This site on a bacterial ABM domain-containing protein poses a mixed chemical problem. Part of it is β-strand, with charged side chains and backbone groups that need well-placed polar partners, and part is helix, with aromatic and aliphatic side chains among the serines. An antibody Fv has to suit both surfaces at once.

Target sequence: MVGFEILVKIEPEKRAEFLQAFEMFKQIDRQNDSRIDLELFEEVQGPNTFLWMEHWDNGESLSSYYSNNKFISMMGAIEVLGQLIHKRSFKISKENEHA

Starting Fv: VH: EVKLEESGGGLVQPGGSMKLSCAASGFDFSLSMMDWVRQSPEKGLEWVAEILSKSYNYAIHYAESVKGRFTVSRDDSKSSVYLQMNSLRAEDTGIYYCSGASYNYWGQGTLVTVSA VL: QVVLTQSPGIMSASPGEKVTITCSASSSVLEMYWFQQKPGTSPKLWIYSNNVLASGVPARFRGSGSGTSYSLTISRMEAEDAATYYCQQHGEDSRTFGGGTKLEIK

Folding the sequences together gives this model.
């Protein structure tokens, strides 16, 4: 299992625009059985700080998703509406599934 | 707007020690992961170390070539990251950059020369 | 450890030509970053997550690839594109740069 996390800080005046863009992104990008989940979290003590997390069943599908025009467009929107704080891709091995 | 400024480079003998500093402004340093990257004519760009934010318990990773000799640290109250370099070798010679927010921000670099 | 091999090491292109720079990994990687560097300056993030252009990067640039084979393409070379380009793979706790490709204007 593989995934990524993207931590962003959105300008306060751009919050509504960001949330609307992300909802549109989720609706349009509903395909591919290899995606396990997609979540957007907001940090409780950091308003307008959002964590976008996705889990995928394999690395090939995730790597192909990075080339998807919808993913690329959403990353572009983030750079206009706020600041990228970090991005991390990760792998979860079968040995770690017991936790 | 965003500014990263490295300092502390210079000339040092093999086996010596040196501490690099990087002062940051214009972004949320305390939420950001920070990296050290070095560059030499012989090896090009080489990742040295990363230090994650408080949310990740300040987790640290090193390149194998520097593990055990270099120590990265950060002080969020000063928006600064540091690289303590010990047991320096000729192959450690290069320009040392600090970088932040998954490589979106870079300093100008500080030159470290390890020579007898 | 993943080894990245960039090809070619040096190349020249005339204005308006299509340019392709390749980056081959010794084992499959999830994510490739690309950096541009001009003499006397710091590296700049150019392309991240395989194909996302960093802020301010012209639309003539494109990244592509998956697994062990990645490329950076310029649809029409411009004089300002002359620079050295580095690929970088991202693992969970390690990063590896390629050796660089120096792109010159003819």
């Amino acid at each position: 299992m593989v995934g990524f996390e993207i931590l962003v800080k959105i300008e306060p005046e751009k919050r509504a625009e960001f949330l609307q863009a992300f909802e549109m992104f989720k609706q349009i990008d509903r395909q591919n059985d290899s995606r396990i989940d997609l979540e957007l979290f907001e940090e409780v003590q950091g308003p307008n700080t959002f964590l976008w997390m996705e889990h995928w069943d394999n690395g090939e599908s995730l790597s192909s998703y990075y080339s998807n025009n919808k993913f690329i467009s959403m990353m572009g929107a983030i750079e206009v509406l706020g600041q990228l704080i970090h991005k991390r891709s990760f792998k979860i091995s079968k040995e770690n599934e017991h936790a | 707007e965003v500014k990263l400024e490295e300092s502390g480079g210079g000339l040092v003998q093999p086996g010596g020690s040196m501490k690099l500093s990087c002062a940051a402004s214009g972004f949320d340093f305390s939420l950001s992961m920070m990296d050290w990257v070095r560059q030499s004519p012989e090896k090009g760009l080489e990742w040295v170390a990363e230090i994650l934010s408080k949310s990740y318990n300040y987790a640290i990773h090193y390149a194998e070539s520097v593990k055990g000799r270099f120590t990265v640290s950060r002080d969020d109250s000063k928006s600064s990251v540091y690289l303590q370099m010990n047991s320096l070798r000729a192959e450690d010679t290069g320009i040392y950059y600090c970088s932040g927010a998954s490589y979106n921000y870079w300093g100008q670099g500080t030159l470290v020369t390890v020579s007898a | 450890q993943v080894v990245l091999t960039q090809s070619p090491g040096i190349m020249s292109a005339s204005p308006g030509e299509k340019v392709t720079i390749t980056c081959s990994a010794s084992s499959s990687v999830l994510e490739m970053y690309w950096f541009q560097q001009k003499p006397g300056t710091s590296p700049k993030l150019w392309i991240y997550s395989n194909n996302v252009l960093a802020s301010g990067v012209p639309a003539r640039f494109r990244g592509s690839g998956s697994g062990t084979s990645y490329s950076l393409t310029i649809s029409r070379m411009e004089a300002e594109d002359a620079a050295t380009y580095y690929c970088q793979q991202h693992g969970e706790d390690s990063r590896t740069f390629g050796g660089g490709t120096k792109l010159e204007i003819k």

Every structure here is computed, and every verdict on binding comes from a prediction of the interface rather than a measurement. Numbering is sequential along each chain. Antibody residues are labelled VH or VL, and unlabelled residues belong to the target.

In the starting model, VH mainly meets the strands at E5, K9 and I85 to R88. VL covers the helical residues from S63 to E79 and also reaches K87 and S89. This design is the current lead until a mutant beats it.

## Mutant 1: VH G26H

VH G26, in CDR-H1, has no steady contact with the target. Predicted binding stays about the same with histidine, so the lead is unchanged. The new ring finds no partner either, which probably explains the indifference.

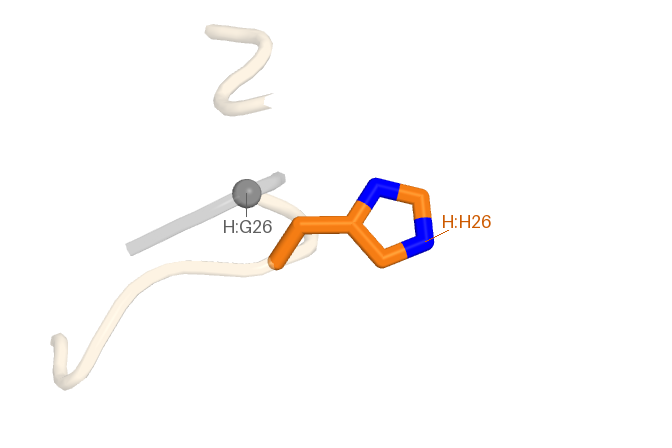
VH G26H, with no target residue near enough to draw; close-ups show the old side chain in gray, the new one in orange and target residues in blue. Dashes in these pictures mark polar contacts in a single prediction; the text goes by what most predictions agree on, which may be fewer bonds.

## Mutant 2: VH Y56V + VL G91S

VH Y56, in CDR-H2, lies against E5 and H86 and hydrogen-bonds to both, while VL G91, in CDR-L3, only grazes S89. The pair is predicted to bind more weakly and is dropped. Valine rests on F90 instead, and the serine has no lasting contact. Losing the tyrosine's polar partners is a plausible cost, though the two mutations cannot be separated.

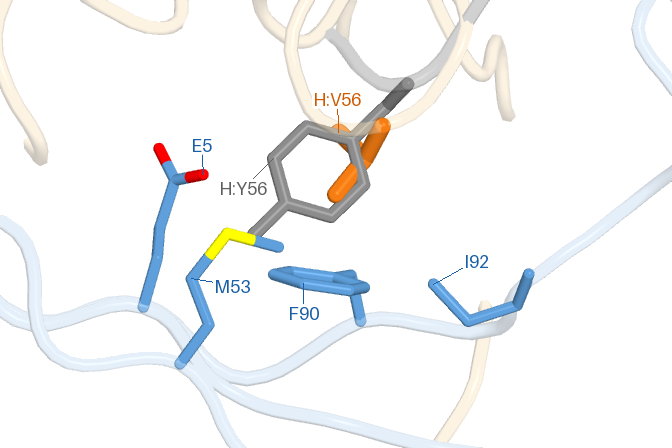
VH Y56V with E5, M53, F90 and I92, the old binder overlaid on the new pose.

## Mutant 3: VL S49R

VL S49, in CDR-L2, sits against Y66 and K87 and hydrogen-bonds to the lysine. With arginine, the Fv is predicted to bind more weakly, and serine stays. The long side chain reaches F4, I6, Y66 and F71. CDR-H3 gains hydrogen bonds to K87 and the L84 backbone, but the VL E31 salt bridge to K87 and the VL N50 bond to the S63 backbone disappear. Extra bulk seems to disturb this polar network.

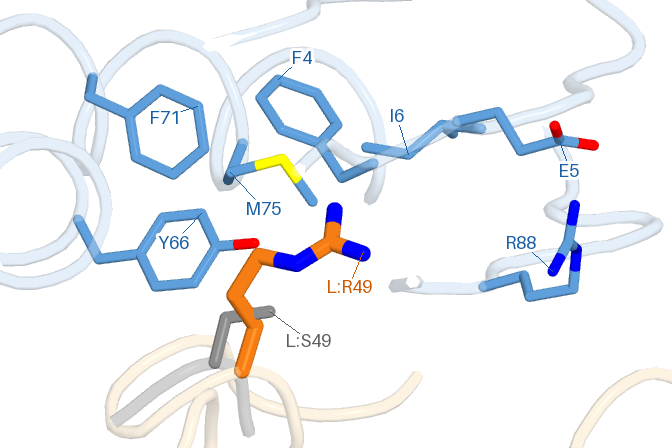
VL S49R with target residues including F4, I6, Y66 and F71.

## Mutant 4: VH M33F + VH Y56R

VH M33, in CDR-H1, leans on H86 and R88, and VH Y56 bonds to E5 and H86. This mutant is predicted to bind more tightly and becomes the current lead. Phenylalanine keeps the methionine's partners, while arginine forms a salt bridge with E5. A flat ring suits histidine and arginine neighbours, and a positive charge suits glutamate, so either mutation could contribute.

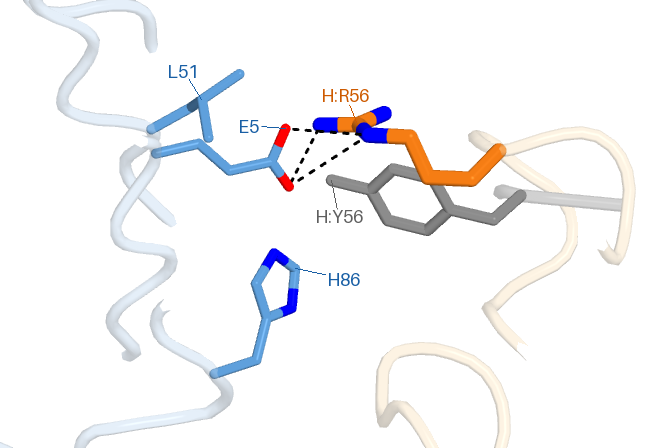
VH Y56R with E5, L51 and H86.

## Mutant 5: VL S28A

VL S28, in CDR-L1, makes no persistent target contact. Alanine leaves predicted binding essentially level and is not kept. It is equally out of touch, so the hydroxyl apparently does little for the interface.

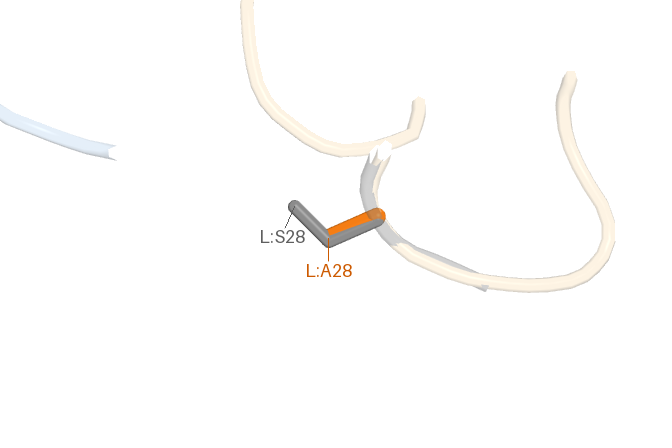
VL S28A, with no target residue close enough to show.

## Mutant 6: VL N50F + VL D93R

VL N50, in CDR-L2, hydrogen-bonds to both the side chain and backbone of S63, and VL D93, in CDR-L3, brushes R88. The pair is predicted to bind more weakly, so the lead holds. Phenylalanine lies on Y66 but cannot replace those bonds, and arginine finds no steady partner. Packing also vanishes between VL E31 and Y66, VL V52 and M75, and VL E92 and K91. The lost S63 bonds are a likely cost, though not an isolated one.

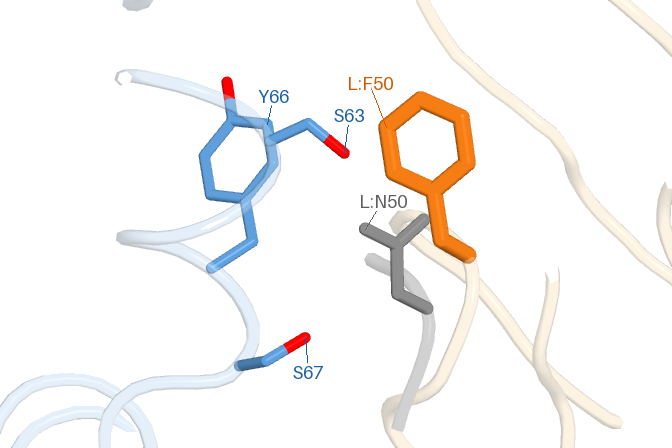
VL N50F with S63, Y66 and S67.

## Mutant 7: VH D28T + VH A101S

VH D28, in CDR-H1, forms a salt bridge with K9, and VH A101, in CDR-H3, lightly touches L84 and I85. The prediction hardly moves, and neither mutation is adopted. Threonine only skims K9, and serine skims I85. Unless the changes offset each other, that salt bridge is worth little.

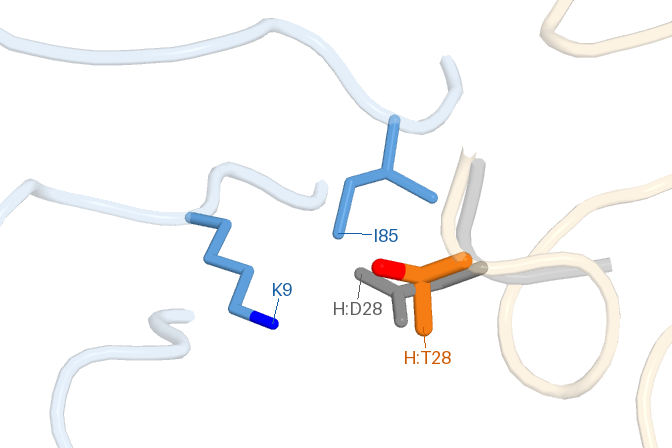
VH D28T with K9 and I85.

## Mutant 8: VL S55E

VL S55, in CDR-L2, is just within reach of E79. Glutamate is predicted to bind about as well, leaving the lead in place. The contact remains marginal, perhaps too loose for the like charges to matter.

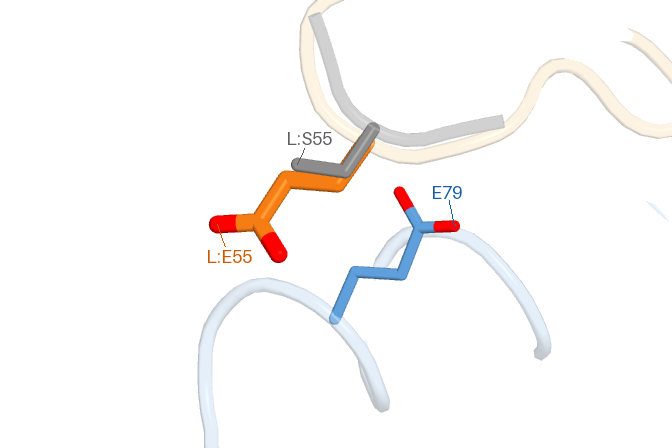
VL S55E with E79.

## Mutant 9: VH S102T + VL N51A

VH S102, in CDR-H3, hydrogen-bonds to the K87 backbone, and VL N51, in CDR-L2, rests on I72. Together the mutations are predicted to bind more tightly, and both carry forward. Threonine keeps the backbone bond, alanine sits against S67, and VL Y48 loses its packing on L84. The contacts do not clearly explain the gain. Threonine may steady the loop, or alanine may fit the helix better.

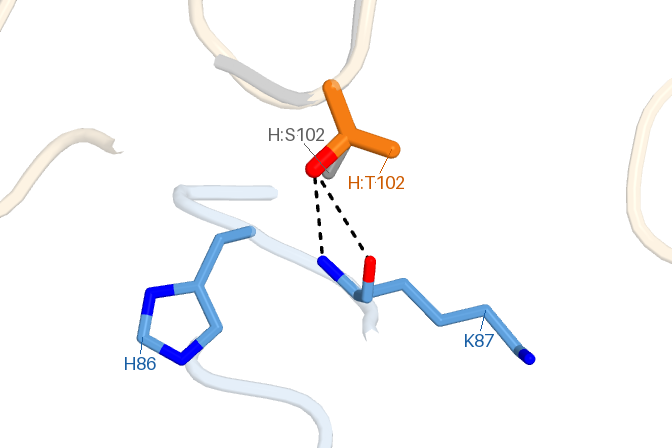
VH S102T with H86 and K87.

## Mutant 10: VH L52D + VL S49L

VH L52, in CDR-H2, lies along R88, while VL S49 touches Y66 and bonds to K87. The result is predicted to bind more weakly and is set aside. Aspartate does form a salt bridge with R88, leucine meets Y66 and F71, and VH T102 adds contact with K87. However, VL E31 loses its K87 salt bridge and Y66 packing, despite gaining a bond to the S89 backbone. That bridge also breaks with VL S49R, suggesting that this spot needs a small side chain, although VH L52D may share the blame.

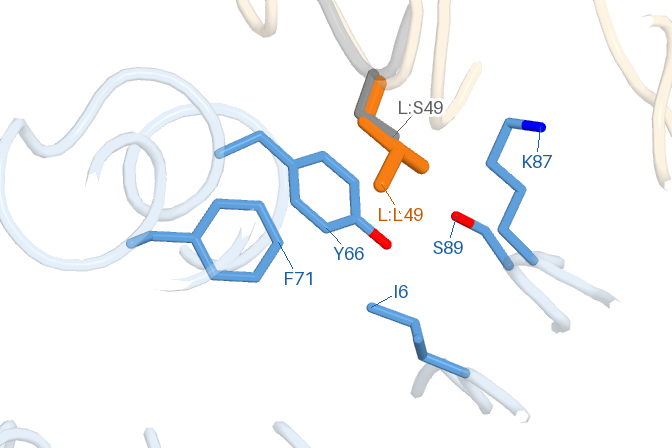
VL S49L with I6, Y66, F71, K87 and S89.

## Mutant 11: VH Y105I

VH Y105, in CDR-H3, makes glancing contact with Q83. Isoleucine brings no real change in predicted binding, so tyrosine remains. The new residue has no steady contact; elsewhere, VH D28 settles against K9 and VL Y70 loses a hydrogen bond to S63. The position looks peripheral.

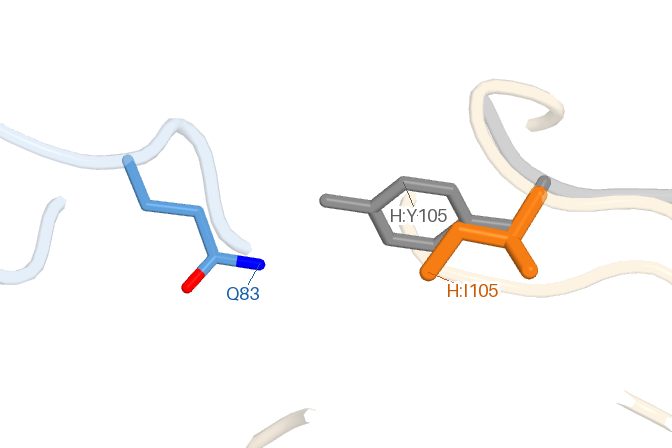
VH Y105I with Q83.

## Mutant 12: VH E50I + VL A54I

VH E50, in CDR-H2, forms a salt bridge with R88, and VL A54, in CDR-L2, grazes E79. Predicted binding is comparable, and the lead stands. The VH isoleucine makes no steady contact, and the VL one still only grazes E79. VL E92 trades its backbone bond to R88 for packing on F90, and VH R56 replaces VL R95 as the like charge near R88. The bridge appears dispensable, possibly because the surroundings rearrange.

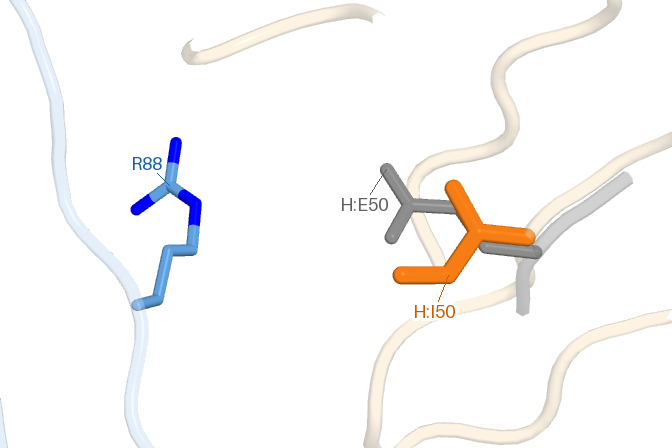
VH E50I with R88.

## Mutant 13: VL Y48F + VL A51V

Framework residue VL Y48 lies on M75, and VL A51 on S67. This combination is predicted to bind more weakly and goes no further. Phenylalanine touches M75 and K87, and valine touches S67 and I72. Meanwhile, VL E31 and VL N50 come off Y66, and VL N50 loses its bond to the S63 backbone. The larger valine may displace the loop, but the missing tyrosine hydroxyl could also matter.

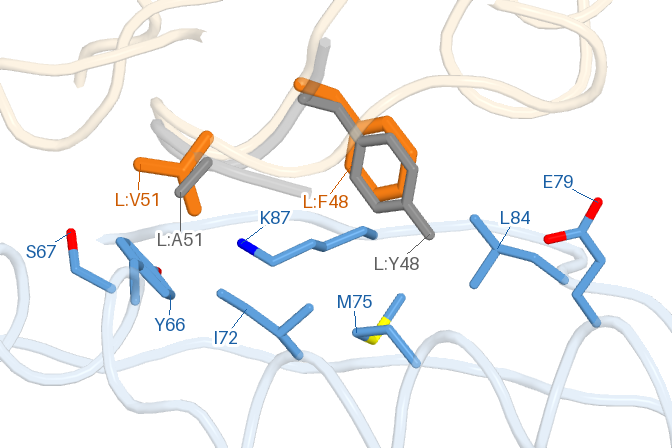
VL Y48F + VL A51V with target residues including S67, I72, M75 and K87.

## Mutant 14: VH R56G + VL Y33R

VH R56 holds the salt bridge with E5, and VL Y33, in CDR-L1, brushes K87. The Fv is predicted to bind more weakly, so both mutations are discarded. Glycine loses touch with the target, while the new arginine bonds to the K87 backbone. VH T102 loses its own bond to that backbone, and R88 loses contact with VH L52 and the VL E92 backbone. As with VH Y56V, abandoning E5 may hurt, but competition for K87 is also plausible.

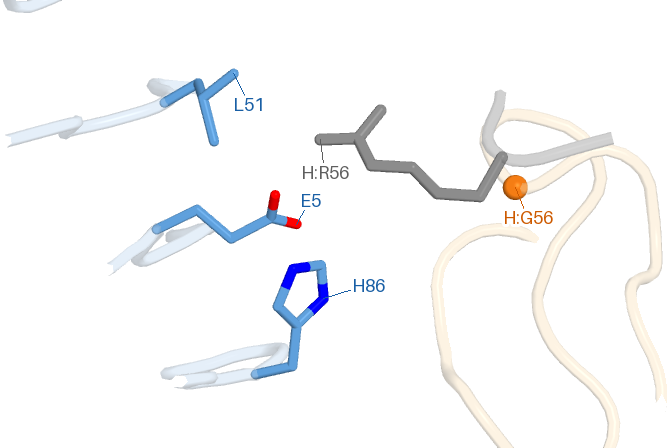
VH R56G with E5, L51 and H86.

## Mutant 15: VL S55V

VL S55 is again the serine at the fringe of E79. Valine is predicted to bind much as the current lead does and is not retained. It does rest against E79, but a nonpolar group offers a carboxylate little. Together with VL S55E, this suggests a tolerant position.

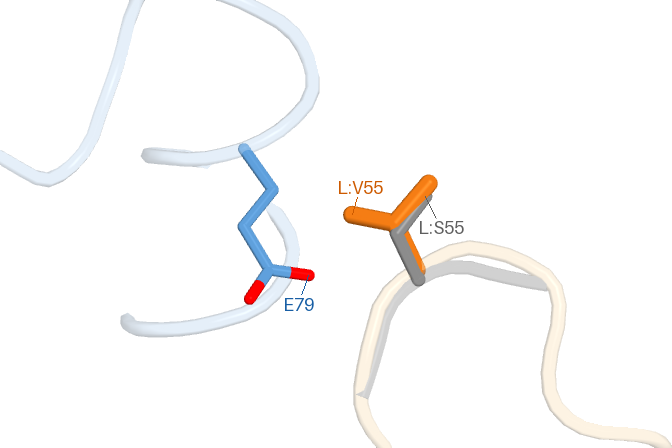
VL S55V with E79.

## Mutant 16: VH N104Q

VH N104, in CDR-H3, only just reaches L84. The glutamine mutant is predicted to bind more tightly and takes over as the current lead. It lies against L84 and hydrogen-bonds to its backbone, while VL Y48 regains L84 and VL S66 meets S63. The extra methylene probably brings the amide within comfortable reach of the strand.

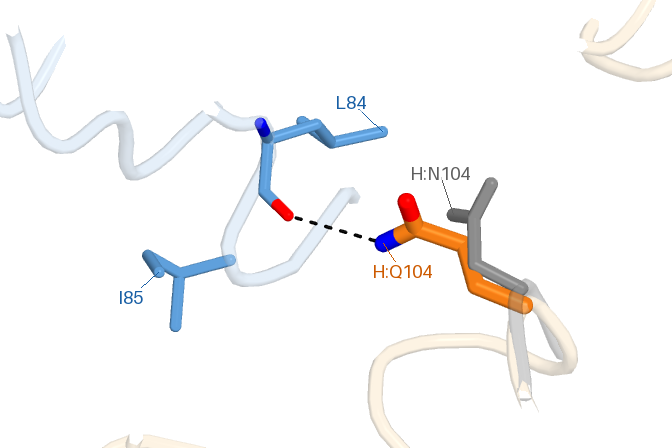
VH N104Q with L84 and I85.

## Mutant 17: VL E31Y

VL E31, in CDR-L1, lies against Y66, forms a salt bridge with K87 and hydrogen-bonds to S89. Tyrosine is predicted to bind far more weakly, so glutamate stays. The model gives no reliable pose from which to read new contacts. A bulky, neutral ring presumably cannot replace the carboxylate beside K87.

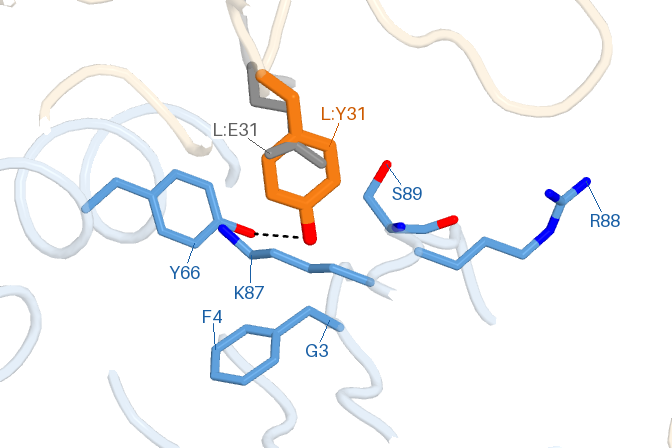
VL E31Y with target residues including Y66, K87 and S89.

## Mutant 18: VL E31M + VL Y48F

VL E31 has the same partners, Y66, K87 and S89, and VL Y48 rests on M75 and L84. This pair, too, is predicted to bind far more weakly and is rejected. Again the pose is too uncertain to interpret. Methionine is close to glutamate in size, which points to charge and hydrogen bonding as what is missing, although VL Y48F may add to the loss.

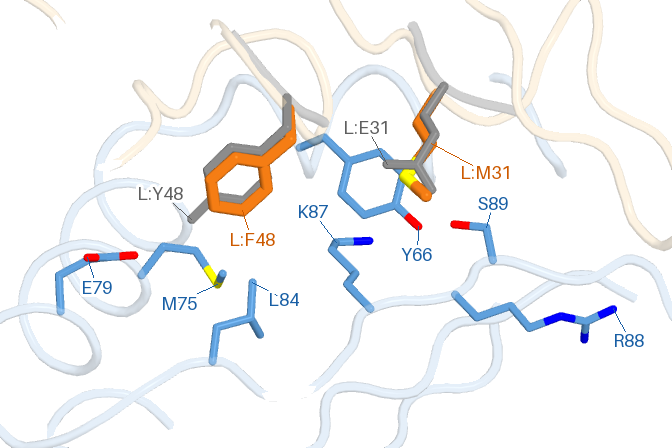
VL E31M + VL Y48F with target residues including Y66, M75, L84, K87 and S89.

## What this target wants

The best design is mutant 16, which carries VH M33F + Y56R + S102T + N104Q and VL N51A. It is predicted to bind far more tightly than the starting Fv, with a confidently modelled interface.

Final Fv: VH: EVKLEESGGGLVQPGGSMKLSCAASGFDFSLSFMDWVRQSPEKGLEWVAEILSKSRNYAIHYAESVKGRFTVSRDDSKSSVYLQMNSLRAEDTGIYYCSGATYQYWGQGTLVTVSA VL: QVVLTQSPGIMSASPGEKVTITCSASSSVLEMYWFQQKPGTSPKLWIYSNAVLASGVPARFRGSGSGTSYSLTISRMEAEDAATYYCQQHGEDSRTFGGGTKLEIK

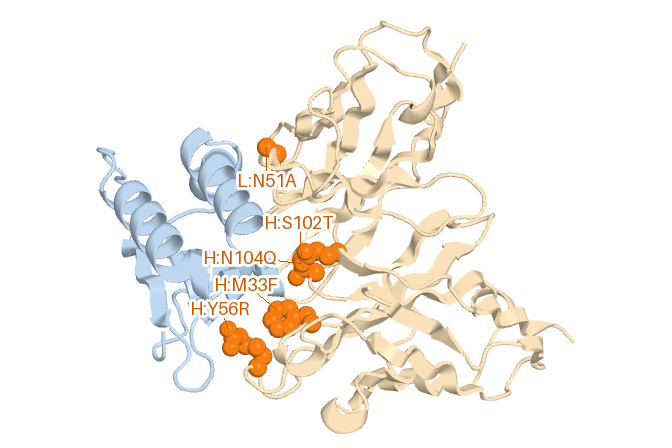
The final complex, with the target in pale blue, the binder in pale orange and side chains that differ from the start as orange spheres.

The predictions favor an interface organized around K87, with glutamate at VL 31 for the salt bridge, a small serine at VL 49, and threonine at VH 102 bonding to the backbone. Along the strands, they favor glutamine at VH 104 for L84, and the combination of arginine at VH 56 for E5 with phenylalanine at VH 33 for H86 and R88. On the helices, they favor asparagine at VL 50 for S63, alanine at VL 51 against S67, and tyrosine at VL 48 on M75. Of the adopted mutations, only VH N104Q is tested alone.

The changes to avoid, by these predictions, are neutral replacements at VL 31, added bulk at VL 49 to 51, and short side chains at VH 56 that abandon E5. Salt bridges are not equally valuable: those from VH D28 and VH E50 can go with little predicted effect. Fringe positions such as VH 26, VH 105, VL 28 and VL 55 tolerate the changes tried but show no predicted gain.